# Nanobody mutations against a bacterial DUF2442 domain-containing protein

Target sequence: MPSLVAVSALPSYYLQVSYEDGTTGKVNLSHLVGQGVFSAWQDVSFFNQVKVGEFGELTWGQGIDLCPDALYLQLTGKSPEEVFPGSSLNSHA

Starting nanobody, numbered sequentially along the chain: QVQLQESGGGLVQAGGSLRLSCAASGSISSLDTMGWYRQAPGKEREFVATIFSDGDTFYADSVKGRFTISRDNAKNTVYLQMNSLKPEDTAVYYCAVGREKDNVIRPSDKYWGQGTQVTVSS

Structure prediction before any mutation:
Amino acid sequence: MPSLVAVSALPSYYLQVSYEDGTTGKVNLSHLVGQGVFSAWQDVSFFNQVKVGEFGELTWGQGIDLCPDALYLQLTGKSPEEVFPGSSLNSHA
Amino acid sequence: QVQLQESGGGLVQAGGSLRLSCAASGSISSLDTMGWYRQAPGKEREFVATIFSDGDTFYADSVKGRFTISRDNAKNTVYLQMNSLKPEDTAVYYCAVGREKDNVIRPSDKYWGQGTQVTVSS
């Protein structure tokens, strides 16, 4: 999986992202707002602080991180459900 | 099919400016994302800047405040204004485009230009 090289926040819980293979686009994270640790994103100024972390993760600090591989698969034509398999992998097993 | 033609590269002294242009032609009715990438000798191609169809802009940290991306949708042309150039900016600059449906530029898309050389002397 290519590494994340740039990230910036946009309104309405979108992110702009770019990966080392040149893949660049926007992703919507609004479906996560209010779930668990992502309740912190209800403070929009906190959401806007996203950066590329020391290990290549999307990080907001304070232990609030995302793995960028799911966003990469979304940008390249796979859904997060296909990448983070609950029912999809079970249907293949 | 889309054809991309970059222009505006050349040799410039450090601290100088250049303006790159990339004109898109061919089957271009669905283009909505345009961007610039660069590749220095012995290095991998890296992201420089993107402009989305809604006018949002996105820059690599190394060029923020020095480079400005813009587009003219009537001409299907993207521009990169490069100010305060440094020797580290020396590279071949590539234009890339994405489709409206995806609002994304991908490596597997075939909408890449041939590149234009920018050389910044110290």

All structures and binding effects described here are computed predictions, with no experimental test behind them.

## K110Y

K110, in the nanobody's CDR3, has no stable contact with the target. Tyrosine here is predicted to strengthen binding, and the mutant becomes the current lead.

Y110 makes no stable contact either, but the nanobody's N103 gains a backbone hydrogen bond to target K26, and contacts around target T24 rearrange. The benefit may be indirect.

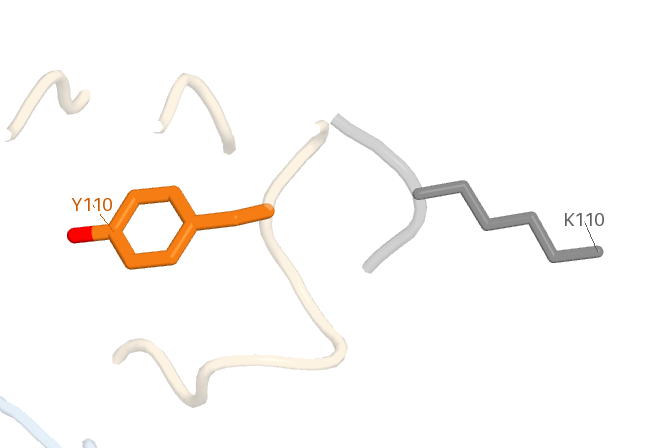
K110Y, with no target residue near enough to draw; close-ups show old side chains in gray, new ones in orange and target residues in blue. In every panel, a dashed line is a polar contact in that particular model; a bond that most other predictions lack is treated as absent in the text.

## F52T

F52, in CDR2, rests against target Q16, T24 and K26. With threonine, the nanobody is much less likely to bind, by the model.

No reliable binding arrangement emerges. A small polar side chain probably cannot cover the surface that the ring does.

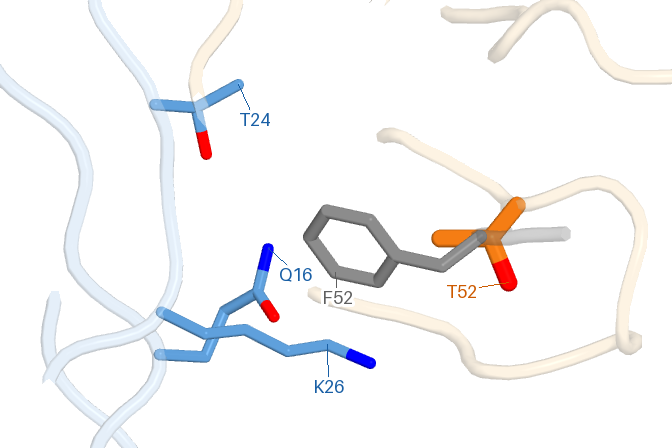
F52T beside target Q16, T24 and K26.

## P107S

P107, in CDR3, lies against target D21, G22 and T23. Serine is predicted to impair binding severely.

The model cannot place this mutant with confidence. Serine may offer too little bulk or leave the loop too flexible.

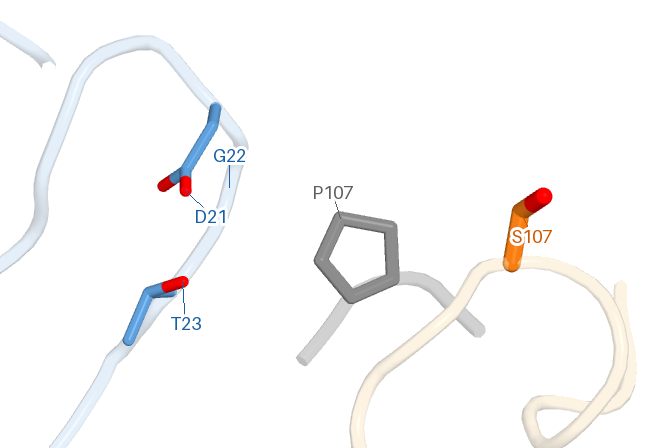
P107S overlaid on the lead's pose, near target D21, G22 and T23.

## P107T

Threonine replaces the same proline next to target D21, G22 and T23. Predicted binding is about unchanged, and the lead keeps proline.

T107 only grazes those residues, so close packing here seems dispensable. Its branched side chain may restrain the loop better than serine does.

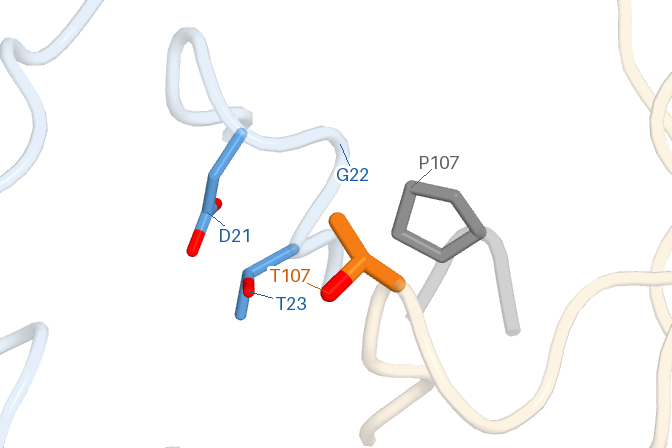
P107T with target D21, G22 and T23.

## T33G/F58L/D102N/N103G

F58, in CDR2, covers target A6, V7, Q16, V17, S18 and T24, while N103 bonds to the backbone of target K26. T33 in CDR1 and D102 in CDR3 have no lasting contacts. The combination outperforms the current lead in silico and replaces it.

L58 holds the same patch except T24, G103 loses the backbone bond, and framework F47 reaches target V5. Leucine may fit these strands better, but this mutant cannot separate the mutations' effects.

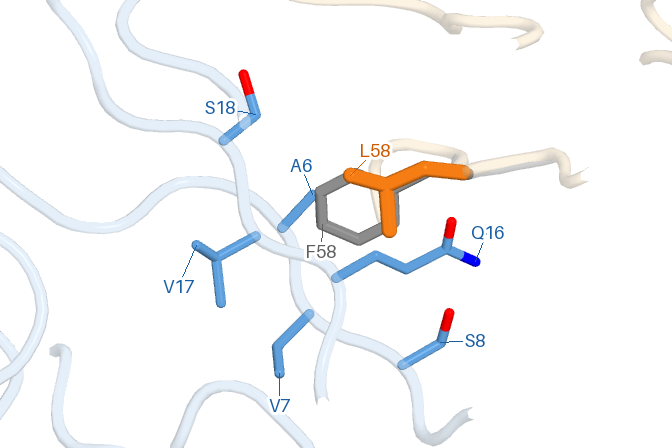
F58L against target A6, V7, S8, Q16, V17 and S18.

## F52H/T57P/L58D/G103N

In the lead, F52 and L58 cover the target's strands, T57 hydrogen-bonds through its backbone to target Q16, and G103 brushes target T24 to K26 and L75. Together, these mutations are predicted to weaken binding greatly.

H52 retains only Q16, P57 loses the bond, and D58 keeps only A6 while bonding to S8. The nanobody's D56 also loses its salt bridge to target K26. New bonds to that lysine from N103 and E100 apparently cannot make up for the disruption in CDR2.

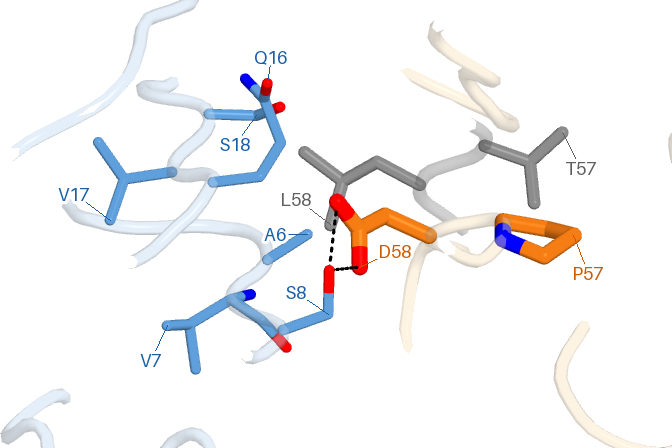
L58D and T57P near target A6, V7, S8, Q16, V17 and S18.

## F52E

Glutamate replaces the ring lying on target Q16, T24 and K26. The mutant underperforms badly in silico.

E52 hardly reaches these residues, and the nanobody's T57 loses its bond to Q16. Even beside a lysine, negative charge seems a poor substitute for a broad nonpolar face.

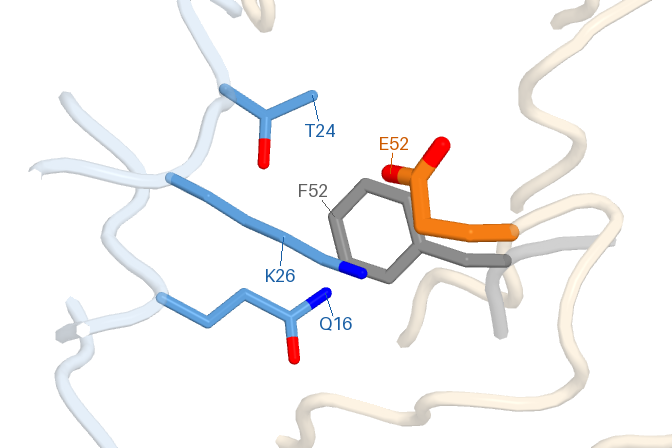
F52E near target Q16, T24 and K26.

## F52W/R106T/P107Q/Y110N

Besides F52, this mutant changes part of CDR3. R106 touches target T76 and bonds to its backbone, P107 meets target D21 and T23, and Y110, in the current lead, hydrogen-bonds to target G22 and T24. Predicted binding weakens sharply.

W52 preserves the ring's contacts and adds G25, but T106 loses the T76 bond, Q107 keeps only D21, and N110 bonds only to G22. The CDR3 losses could be responsible, though tryptophan is not tested alone.

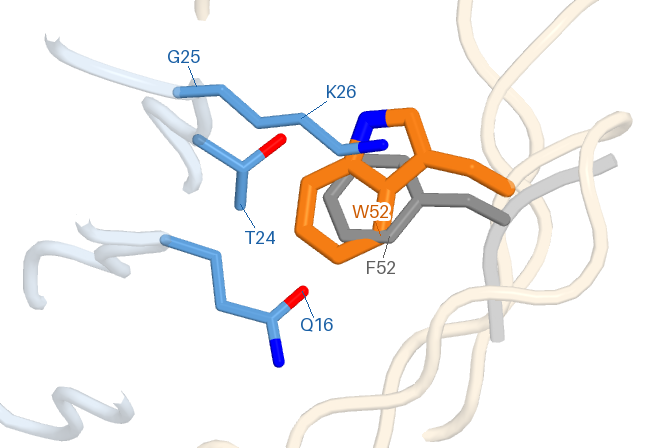
F52W against target Q16, T24, G25 and K26.

## T57Y

T57, in CDR2, uses its backbone to bond to target Q16. Tyrosine performs about equally in silico and is not carried forward.

Y57 skims target S8 and the bond disappears, suggesting that it is not essential.

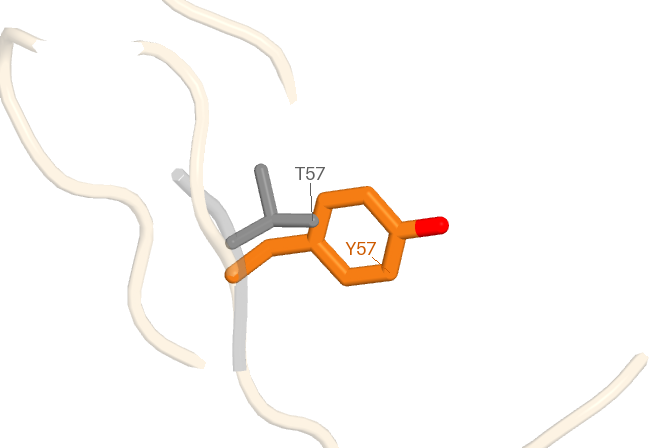
T57Y, with no target residue close enough to show.

## L58E

L58 sits on target A6, V7, Q16, V17 and S18. By the model, glutamate makes binding far less likely.

No dependable complex is found. Burying a charge against this uncharged patch is probably costly, consistent with the earlier mutant containing D58.

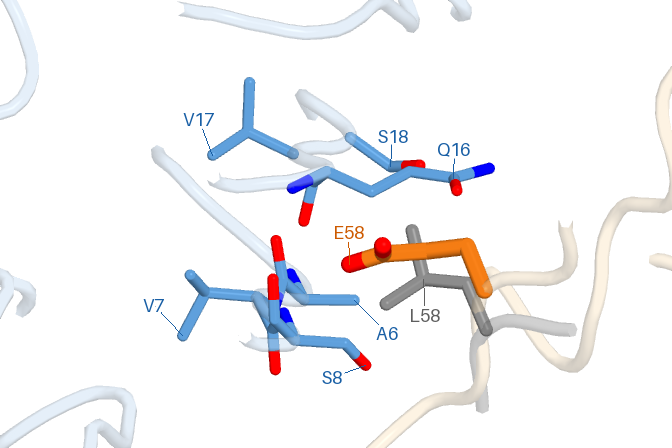
L58E with target A6, V7, S8, Q16, V17 and S18.

## P107F

The lead's P107 contacts target D21 and T23. Phenylalanine is predicted to improve binding, making this mutant the current lead.

F107 forms a backbone hydrogen bond with target G22. Unlike proline, it has an amide hydrogen to donate, but so do serine and threonine, so that cannot be the whole explanation. The loop may settle differently: G103 now bonds to the backbone of target K26, while Y110 releases G22 and T24. In CDR2, T50 gains target T24 and F52 gains G25.

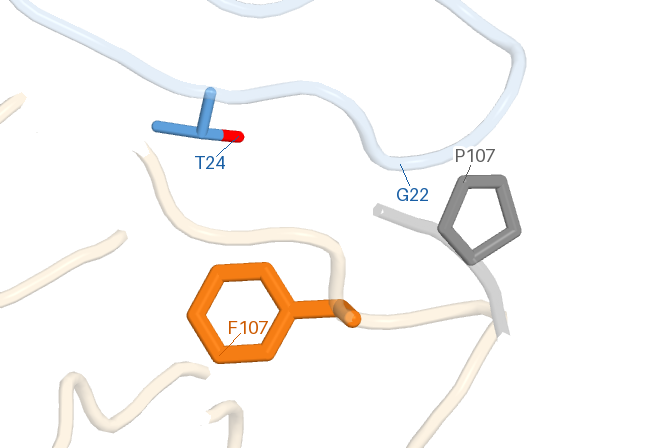
P107F near target G22 and T24.

## K101V

K101, in CDR3, makes no persistent target contact. Valine leaves predicted binding essentially level, and lysine stays.

V101 also remains clear of the target, which probably explains the tolerance.

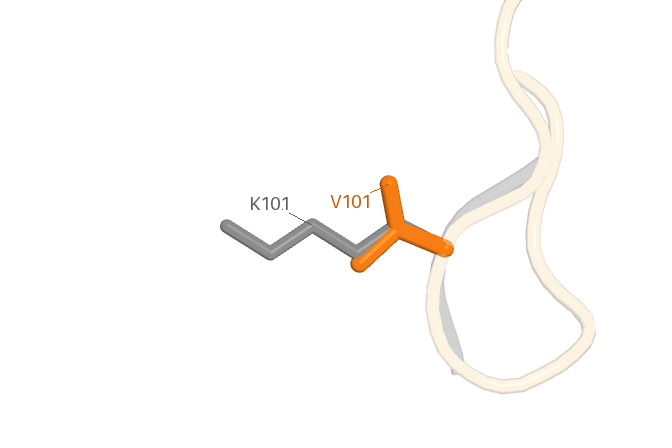
K101V, with no target residue within drawing range.

## F52L/D54N/D56N/S108T

F52 and the CDR2 aspartates D54 and D56 all engage target K26, the aspartates through salt bridges. D56 also touches target L10, and S108 in CDR3 bonds to the backbone of target D21. The mutant falls far behind in silico.

Its position on the target is uncertain. Removing the ring and both charges plausibly strips K26 of its partners, although no single mutation can be blamed.

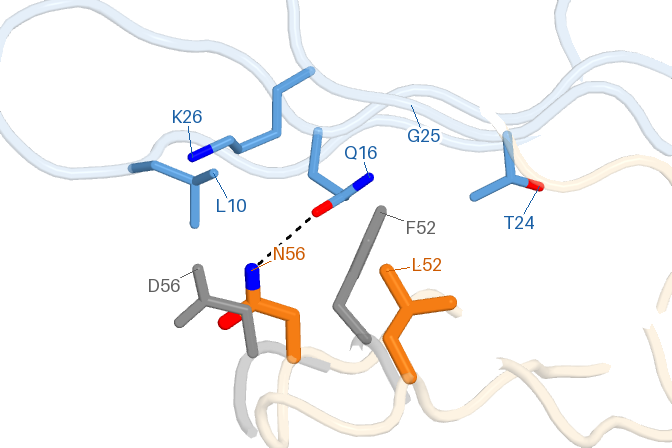
F52L and D56N near target L10, Q16, T24, G25 and K26.

## L58F

This mutation restores the starting phenylalanine where L58 covers target A6, V7 and Q16 to S18. It is predicted to weaken binding.

F58 additionally reaches target S8 and T24, and framework Y37 gains bonds to G22 and T24, while F47 loses target V5. More contact need not mean a better fit. The reversal suggests that leucine contributed to the earlier combined gain.

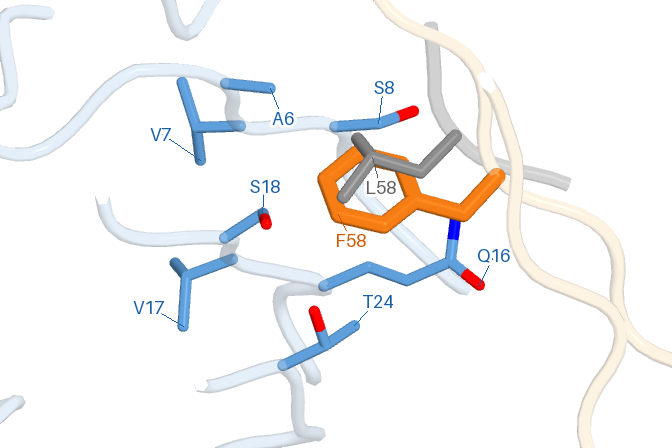
L58F against target A6, V7, S8, Q16, V17, S18 and T24.

## L31I/D56S/T57P/F107P

L31, in CDR1, has no stable target contact. D56 pairs with target K26, while T57 and F107 make backbone bonds to target Q16 and G22, respectively. This set underperforms in silico.

S56 gives up the salt bridge, both prolines lose their backbone bonds, and F52 slips off G25 and K26. Undoing P107F probably accounts for part of the decline.

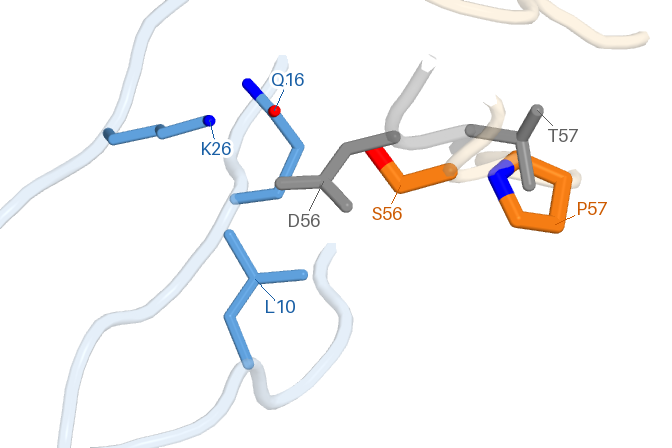
D56S and T57P near target L10, Q16 and K26.

## D54N

D54 forms a salt bridge with target K26. Its neutral counterpart, asparagine, is predicted to impair binding heavily.

N54 makes only glancing contact with the lysine, and the nanobody's T50 loses target T24. Since the two side chains are similar in size, the charge is probably what matters.

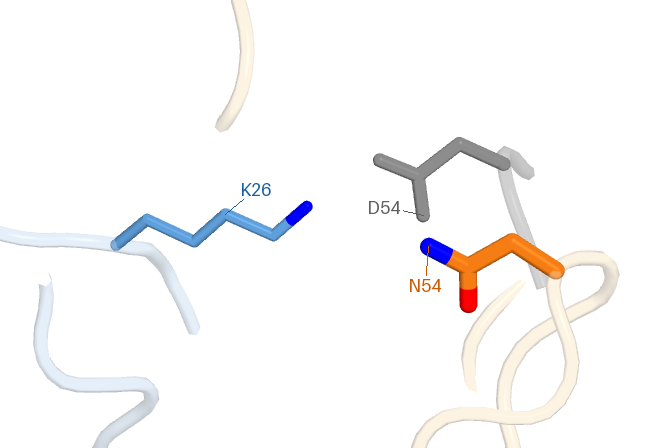
D54N beside target K26.

## F52L/D56Y/Y59R/G103Y

F52, D56 and G103 meet target K26 through packing, a salt bridge and a backbone bond, respectively. Y59, in CDR2, just brushes target A6. The model finds this mutant much less likely to bind.

It yields no convincing bound structure. Lost packing and charge around K26 may combine with crowding from Y103.

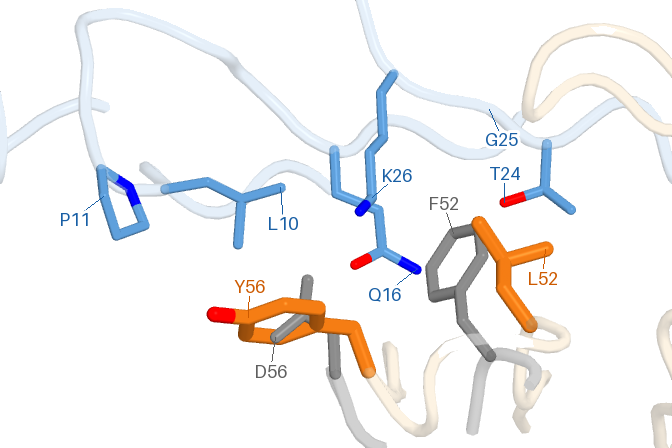
F52L and D56Y with target L10, P11, Q16, T24, G25 and K26.

## F52T/D54F/Y59F/G103S

Here F52, D54 and G103, all partners of target K26, change along with the peripheral Y59. A large loss of binding is predicted.

Again the model cannot settle on a complex. F52T and removal of the charge at 54 were each damaging alone, so they are plausible causes.

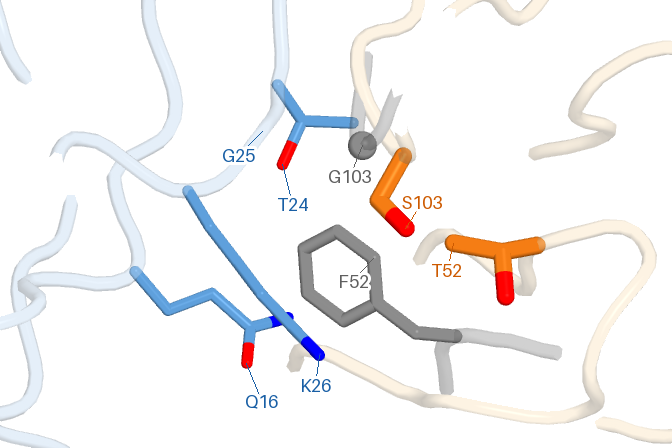
F52T and G103S near target Q16, T24, G25 and K26.

## What the target wants from a binder

The best design carries T33G/F58L/D102N/N103G/P107F/K110Y. It far outperforms the starting nanobody in silico, and its interface is modeled with confidence.

Final sequence: QVQLQESGGGLVQAGGSLRLSCAASGSISSLDGMGWYRQAPGKEREFVATIFSDGDTLYADSVKGRFTISRDNAKNTVYLQMNSLKPEDTAVYYCAVGREKNGVIRFSDYYWGQGTQVTVSS

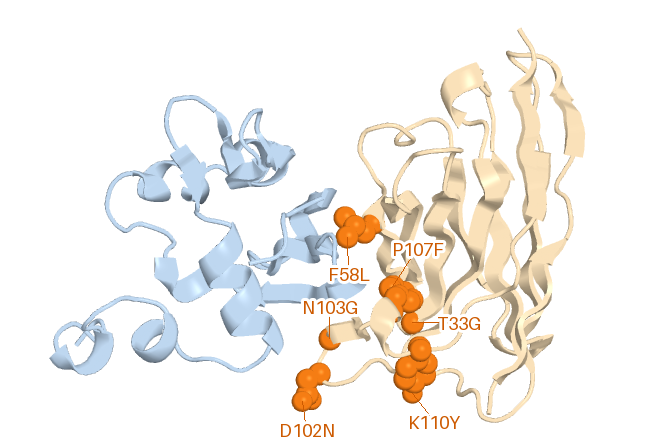
The final complex, with the target in pale blue, the nanobody in pale orange and mutated side chains as orange spheres.

The predictions favor a CDR2 that surrounds target K26, with phenylalanine at 52 lying across Q16 and T24 to K26, and aspartates supplying salt bridges. The evidence is direct for D54, whereas D56 changes only in combinations. At 58, they favor leucine over phenylalanine for the patch around target A6 and V17, with framework F47 alongside.

In CDR3, the favored design bonds through the backbones of G103, I105 and F107 to target K26, T24 and G22. S108 bonds to target D21, and V104 rests on target L75. Phenylalanine is the best residue tried at 107, and tyrosine is preferred to lysine at 110 without a lasting contact to explain it. Positions 57 and 101 tolerate the single mutations tried.

The predictions argue against small or charged replacements for F52, a neutral residue at 54, an acidic one at 58, and serine at 107.